# Mutating a minibinder against an Ignavibacteriota CoA-binding protein

The target, a CoA-binding protein from Ignavibacteriota or possibly one domain of it: MNYCEILKDAKTIAVVGLSTNPNKTSRNIARYLVAAGYKVYGVNPACKERELDGIPVFENLKEIPEKIDIVDVFRRSEDIPQIIPDVININPKVLWLQLGIKNDEAVKPISKKGITVVQDECIYIQHNNCY

The starting design, a 94-residue minibinder: MSEIEEIMELIDEFEENPSFEILDRLKELMGPEDMEYVYQLMSVINQLEALEDDEEDDGLSGGYSKEEYERILEEGEREYEELKEEIRRRLRRR

Co-folded model of the target and the binder:
Amino acid sequence: MNYCEILKDAKTIAVVGLSTNPNKTSRNIARYLVAAGYKVYGVNPACKERELDGIPVFENLKEIPEKIDIVDVFRRSEDIPQIIPDVININPKVLWLQLGIKNDEAVKPISKKGITVVQDECIYIQHNNCY
Amino acid sequence: MSEIEEIMELIDEFEENPSFEILDRLKELMGPEDMEYVYQLMSVINQLEALEDDEEDDGLSGGYSKEEYERILEEGEREYEELKEEIRRRLRRR
Repeated sequence: MNYCEILKDAKTIAVVGLSTNPNKTSRNIARYLVAAGYKVYGVNPACKERELDGIPVFENLKEIPEKIDIVDVFRRSEDIPQIIPDVININPKVLWLQLGIKNDEAVKPISKKGITVVQDECIYIQHNNCY
Repeated sequence: MSEIEEIMELIDEFEENPSFEILDRLKELMGPEDMEYVYQLMSVINQLEALEDDEEDDGLSGGYSKEEYERILEEGEREYEELKEEIRRRLRRR
């Protein structure tokens, strides 16, 4: 897998599971990605605010008003099946499951559609290694 | 302070305030083989944070009872502490 090529090619990232708690890892990573120059969107159906850290937050992936290159996921491995239909619908270049998140069965339809799947990897670590 | 003490203090600080500056410092001190254990800590943190977010958002999502949620949270916290102790043991063997 060429993580650097993926990351250098991408311009838009949707962070699924962007926490309403500012101290959590999903928030640190989202802020990092903004600082790195990506257009970042958040997805959190429970978030009442329209933005977190200046990042627009949507209830679901389909509501994001532009094409998404990377869907970056902070959800439990057993919850991954729940997002698969939306991921297929928006058809990103990459589905990226963060460190500790892996579900080989759930992501099979994503791989079949030709979407690149990254599992159990920290996007920060990989991006930092490229720059 | 010894390098081992510095590493364990950074891990404790990371637990309280996860930051990429701390992670970068750990990478400098530990080398790739030992960093794999730090990544396992991060894996546990990500899973605990996702579980906590689910509870905060709607009380009990994903089909867990309150008792199941609390047990899983406690088990994750215990796993985290065990990984910290394993890191300490590995560093002593260096």

The site on the target had two kinds of surface. One was largely nonpolar, formed by Ile29, Tyr32, Leu99, Tyr124 and Ile125, and met the binder's second helix and the early part of its third. The other carried Lys24, Thr25, Arg76 and the acidic Glu78 and Asp79, and faced the rest of that third helix and the loop beyond.

All structures and outcomes here were computed predictions, with no experimental check. Each candidate was built from the best design so far, the incumbent, and compared with it.

## Candidate 1: F20L

Adding F20L to the binder was predicted to make binding much tighter. From the second helix, leucine nestled against the same target residues as phenylalanine had: Asn28, Ile29, Tyr32 and Tyr124. Binder Met42 also reached target Cys122, although binder Ser43 and Tyr64 lost contacts. These changes did not explain so large a gain, but a smaller, more flexible nonpolar side chain may have fitted better. This candidate became the incumbent.

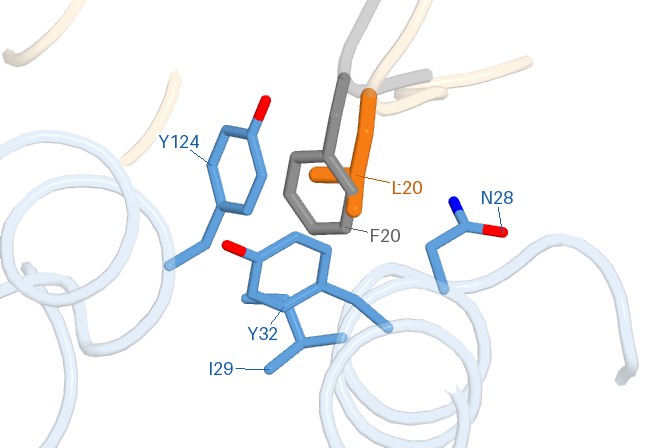
F20L, with the old side chain gray, the new one orange, and target Asn28, Ile29, Tyr32 and Tyr124 blue. These views use one predicted model apiece and draw its polar contacts as dashes; the text follows the consensus of the predictions, so the two can differ.

## Candidate 2: Q47E and A50P

With Q47E and A50P in the third helix, the incumbent was expected to remain by far the better binder. Glu47 turned a glancing contact with target Arg76 into a salt bridge, but sat near the like-charged target Glu78. Pro50 kept alanine's contact with Arg76 and lost target Arg75. Proline cannot donate a backbone hydrogen bond and may have distorted the helix, though the two mutations' effects could not be separated.

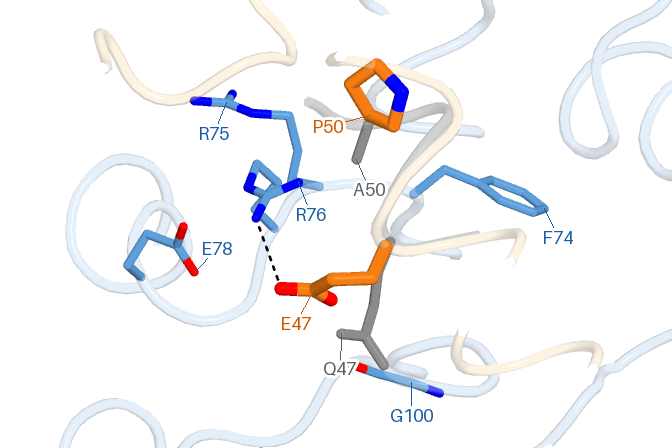
Q47E and A50P beside target Arg75, Arg76 and Glu78.

## Candidate 3: E49A and Y64F

Incorporating E49A and Y64F sharply reduced predicted affinity. In the third helix, Glu49 had hydrogen-bonded to the side chain and backbone of target Thr25, while the binder's loop residue Tyr64 had bonded to target Glu78. Both mutations removed hydrogen-bonding groups, a plausible cause, but the complex could not be modelled reliably enough to read new contacts.

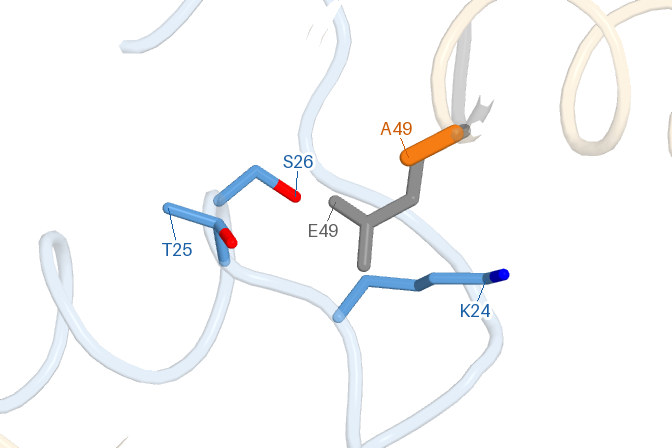
E49A with target Lys24, Thr25 and Ser26.

## Candidate 4: L20Q and K27R

L20Q with K27R, both in the second helix, seemed to diminish modelled affinity greatly. Gln20 gave up leucine's packing, resting against target Asn128 and bonding through its backbone to target Tyr124. Arg27 hydrogen-bonded to target Asn129, which lysine had only brushed. Neighbouring contacts rearranged too, suggesting that the helix had shifted, perhaps because a polar amide suited the nonpolar patch poorly.

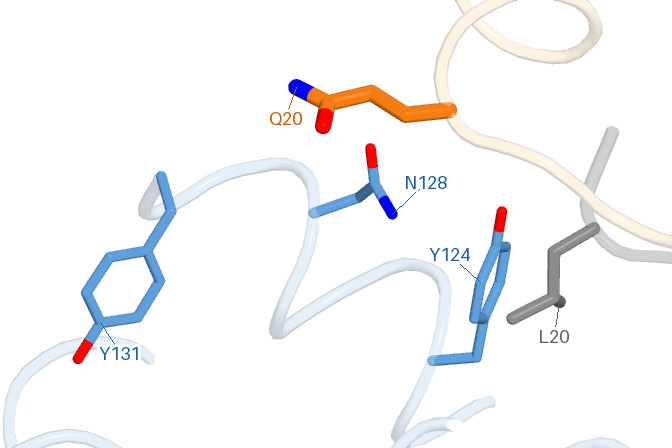
L20Q with target Tyr124, Asn128 and Tyr131, the old binder overlaid on the new pose.

## Candidate 5: L20V and S43R

Per the model, L20V with S43R probably left recognition of the target intact. The shorter Val20 still met target Tyr32 and Tyr124 but no longer reached Asn28 or Ile29. In the third helix, Arg43 lay against target Leu99 and Gly100, which serine had grazed, and formed a salt bridge with target Asp120. A loss and a gain may have cancelled, and neither mutation was kept.

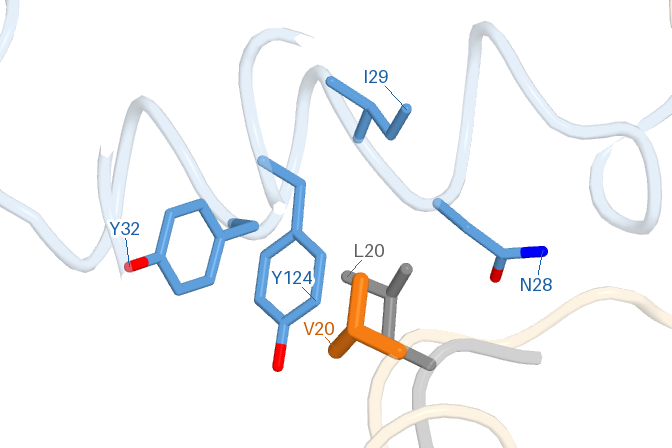
L20V with target Asn28, Ile29, Tyr32 and Tyr124.

## Candidate 6: S43N and Y64H

The predicted effect of S43N with Y64H was much weaker binding. Asn43 settled against target Gly100, His64 traded tyrosine's hydrogen bond to target Glu78 for one to Arg76, and binder Met42 lost target Cys122. These modest changes did not account for the size of the drop.

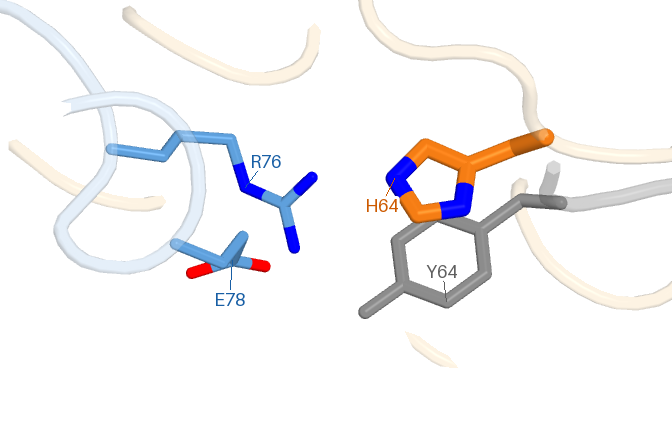
Y64H with target Arg76 and Glu78.

## Candidate 7: S61N and S65T

Adding S61N and S65T was expected to make little difference to binding. Ser61 had only skimmed target Arg76, and Ser65 and both replacements had no lasting partner on the target. These loop positions probably contributed little, and the incumbent stayed.

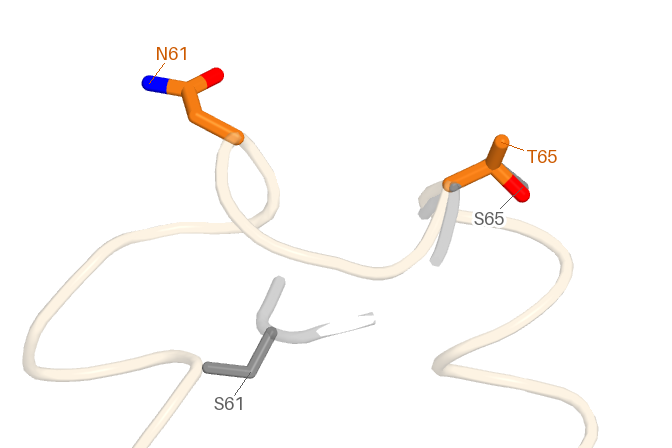
S61N and S65T, the old binder overlaid on the new pose, with no target residue near enough to draw.

## Candidate 8: D57E

With D57E, the candidate roughly matched the incumbent in predicted binding. Late in the third helix, the longer glutamate kept aspartate's contact with target Ala46 and added hydrogen bonds to target Thr20 and Asn44, while binder Leu20 lost target Ile29. New hydrogen bonds often merely replace bonds to water, which may have happened here. Asp57 was retained.

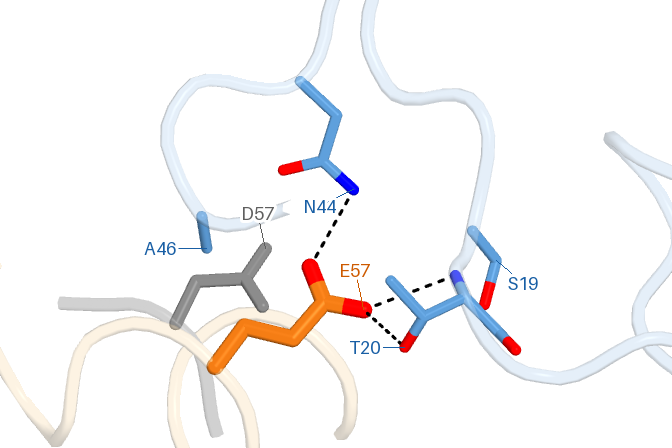
D57E with target Ser19, Thr20, Asn44 and Ala46.

## Candidate 9: I45A

Incorporating I45A reduced computed affinity. Ile45, in the third helix, had made only marginal contact with target Thr25, and alanine made none that lasted. Binder Glu49, one turn along, also stopped packing against Thr25, and binder Met42 lost target Cys122. The bulky isoleucine may have braced these neighbours.

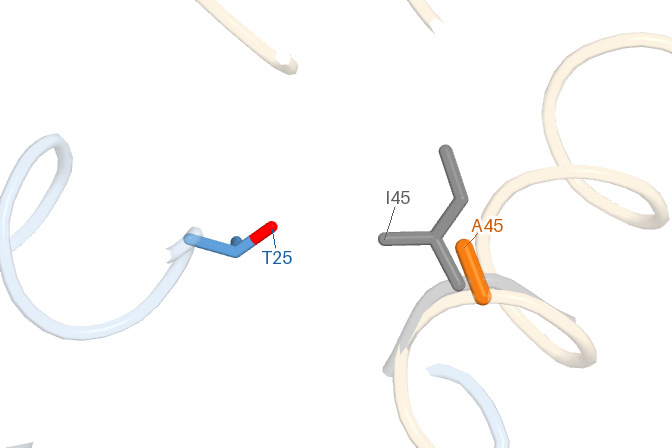
I45A with target Thr25.

## Candidate 10: E52V

E52V seemed to diminish predicted affinity. Glu52, in the third helix, had formed a salt bridge with target Lys24, which uncharged valine scarcely reached. Binder Asp53 lost its own bridge to that lysine, suggesting that the two acids held it together.

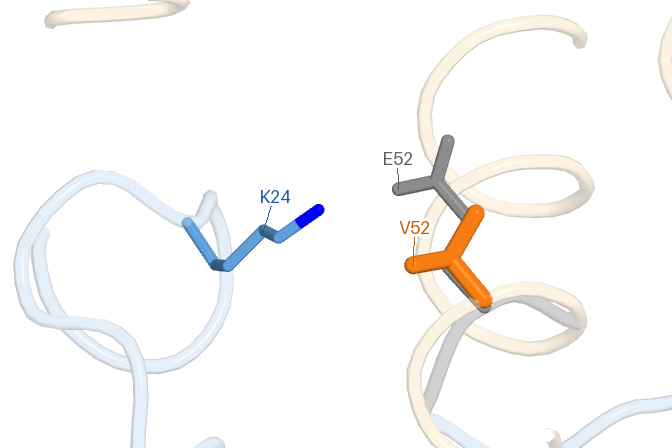
E52V with target Lys24.

## Candidate 11: S43G and Y64E

Per the model, S43G with Y64E probably enhanced recognition of the target. Gly43, like serine, only grazed target Leu99 and Gly100. Glu64 replaced tyrosine's hydrogen bond to target Glu78 with a salt bridge to target Arg76, while remaining near Glu78's like charge. The bridge was a plausible source of the gain, but neither mutation was tested alone. Both passed into the new incumbent.

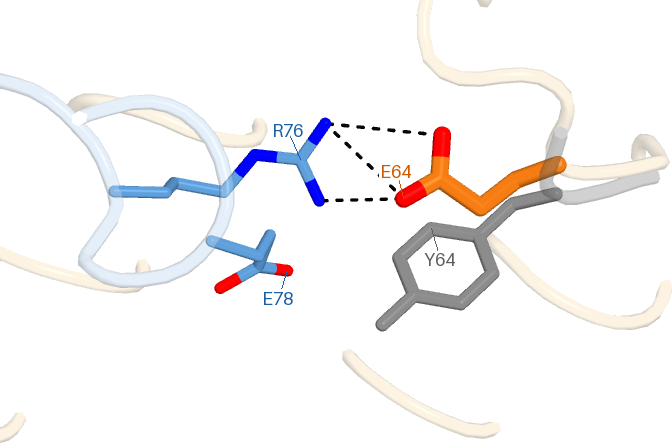
Y64E with target Arg76 and Glu78.

## Candidate 12: G62F

G62F was predicted to make binding neither stronger nor weaker. The loop glycine had brushed target Arg76, and phenylalanine found no steady partner, so its ring apparently added nothing to the interface. Gly62 stayed.

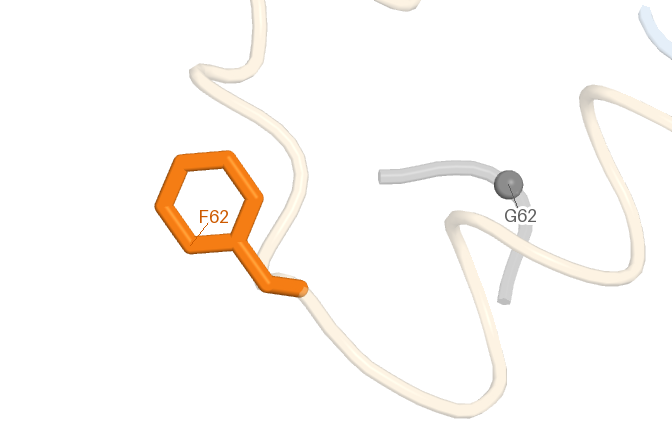
G62F, the old binder overlaid on the new pose, with no target residue near enough to draw.

## Candidate 13: P18Q

Adding P18Q was expected to weaken binding. In the loop before the second helix, glutamine kept proline's backbone hydrogen bond to target Asn28, so local contacts did not explain the result. Farther off, binder Met42 lost target Cys122. Proline's rigid ring may have helped position the helix.

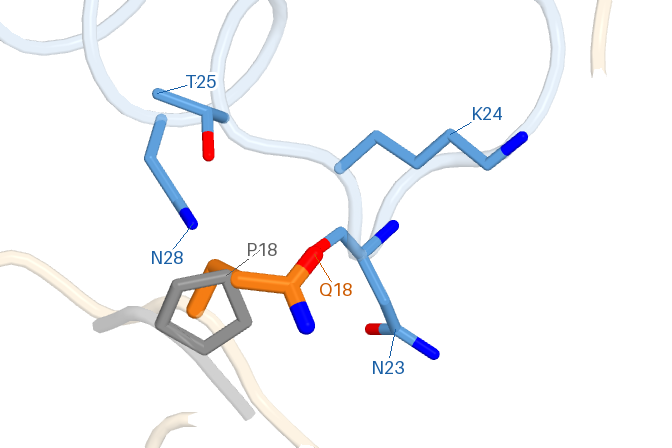
P18Q with target Asn23, Lys24, Thr25 and Asn28.

## Candidate 14: P18Q and Q47E

Against P18Q combined with Q47E, the incumbent remained the better predicted binder. Gln18 added contacts with target Asn23, Lys24 and Thr25. Glu47 lost the hydrogen bonds that Gln47 made in this incumbent, to target Ser77 and the backbone of Gly100. The outcome resembled that of P18Q alone, despite the extra loop contacts.

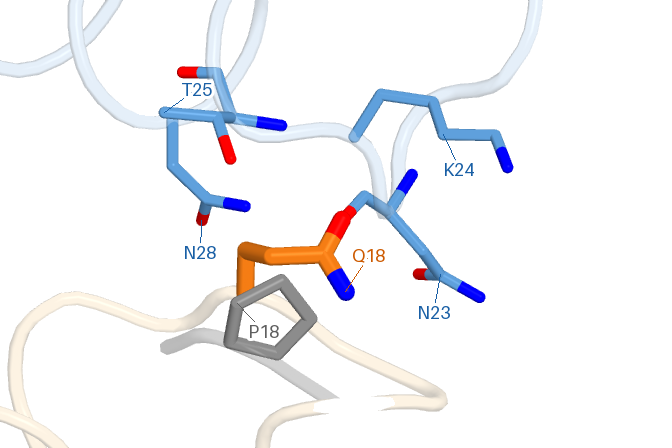
P18Q in the double mutant, with target Asn23, Lys24, Thr25 and Asn28.

## Candidate 15: Q47E

Incorporating Q47E alone did not appreciably alter predicted affinity, and it was not kept. Glu47 again lost the bonds to target Ser77 and Gly100 and only skimmed Arg76, so those bonds appeared dispensable. This pointed to P18Q as the liability in candidate 14 and, less securely because the incumbent differed, to A50P in candidate 2.

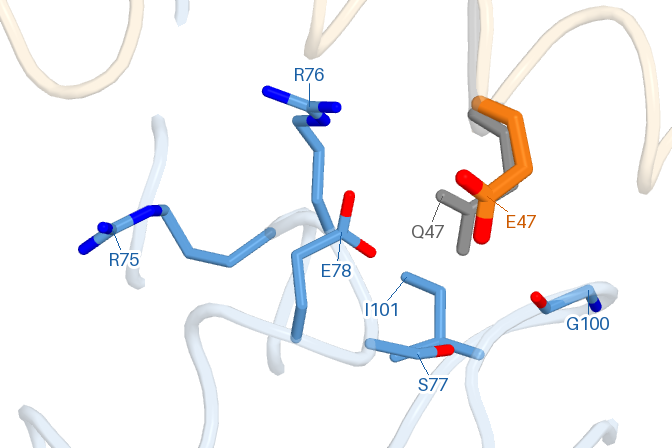
Q47E with target Arg76, Ser77, Glu78 and Gly100.

## Candidate 16: E64D

E64D seemed to leave modelled affinity intact. The shorter aspartate preserved the loop's salt bridge with target Arg76 and no longer sat close to target Glu78. Either acid apparently served, and the incumbent kept Glu64.

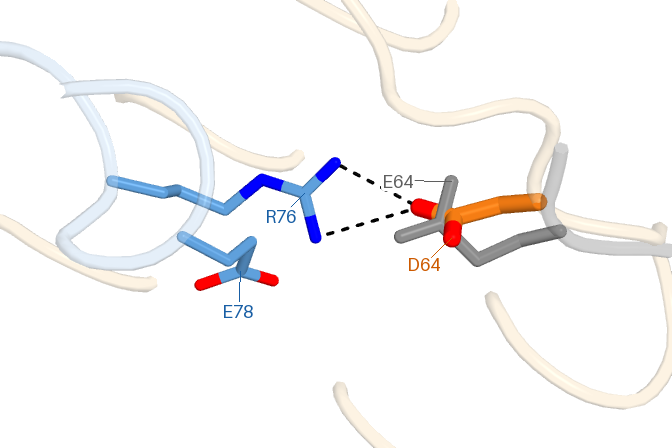
E64D with target Arg76 and Glu78.

## The final design: F20L, S43G and Y64E

Candidate 11 was the best overall, with a confidently modelled interface and far better predicted binding than the starting design.

Its sequence: MSEIEEIMELIDEFEENPSLEILDRLKELMGPEDMEYVYQLMGVINQLEALEDDEEDDGLSGGESKEEYERILEEGEREYEELKEEIRRRLRRR

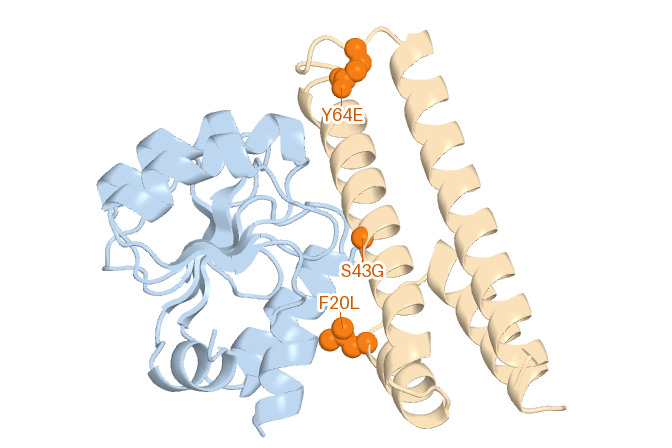
The whole final complex, with the target pale blue, the binder pale orange and the side chains that differ from the start as orange spheres.

## What this target wanted from a binder

On the nonpolar surface, the predictions favored a medium-sized aliphatic side chain at binder position 20, against target Tyr32 and Tyr124. Leucine far outperformed phenylalanine, and valine was tolerated alongside S43R. Binder Leu23, Tyr39 and Met42 extended this packing over target Leu99, Cys122 and Ile125, though they were never varied.

On the charged surface, they favored acids facing the target's basic residues: binder Glu49, Glu52 and Asp53 around target Lys24 and Thr25, and glutamate or aspartate at binder position 64, tested with Gly43, against target Arg76. Glu52 had the most direct support.

The predictions also favored keeping binder Pro18 and Ile45, probably for structural support, and avoiding valine at 52. Mutations tested only in pairs argued more tentatively against a polar residue at 20, proline at 50, and stripping the polar groups from 49 and 64. Extra hydrogen bonds at 57 and larger side chains at 61, 62 and 65 brought no predicted gain.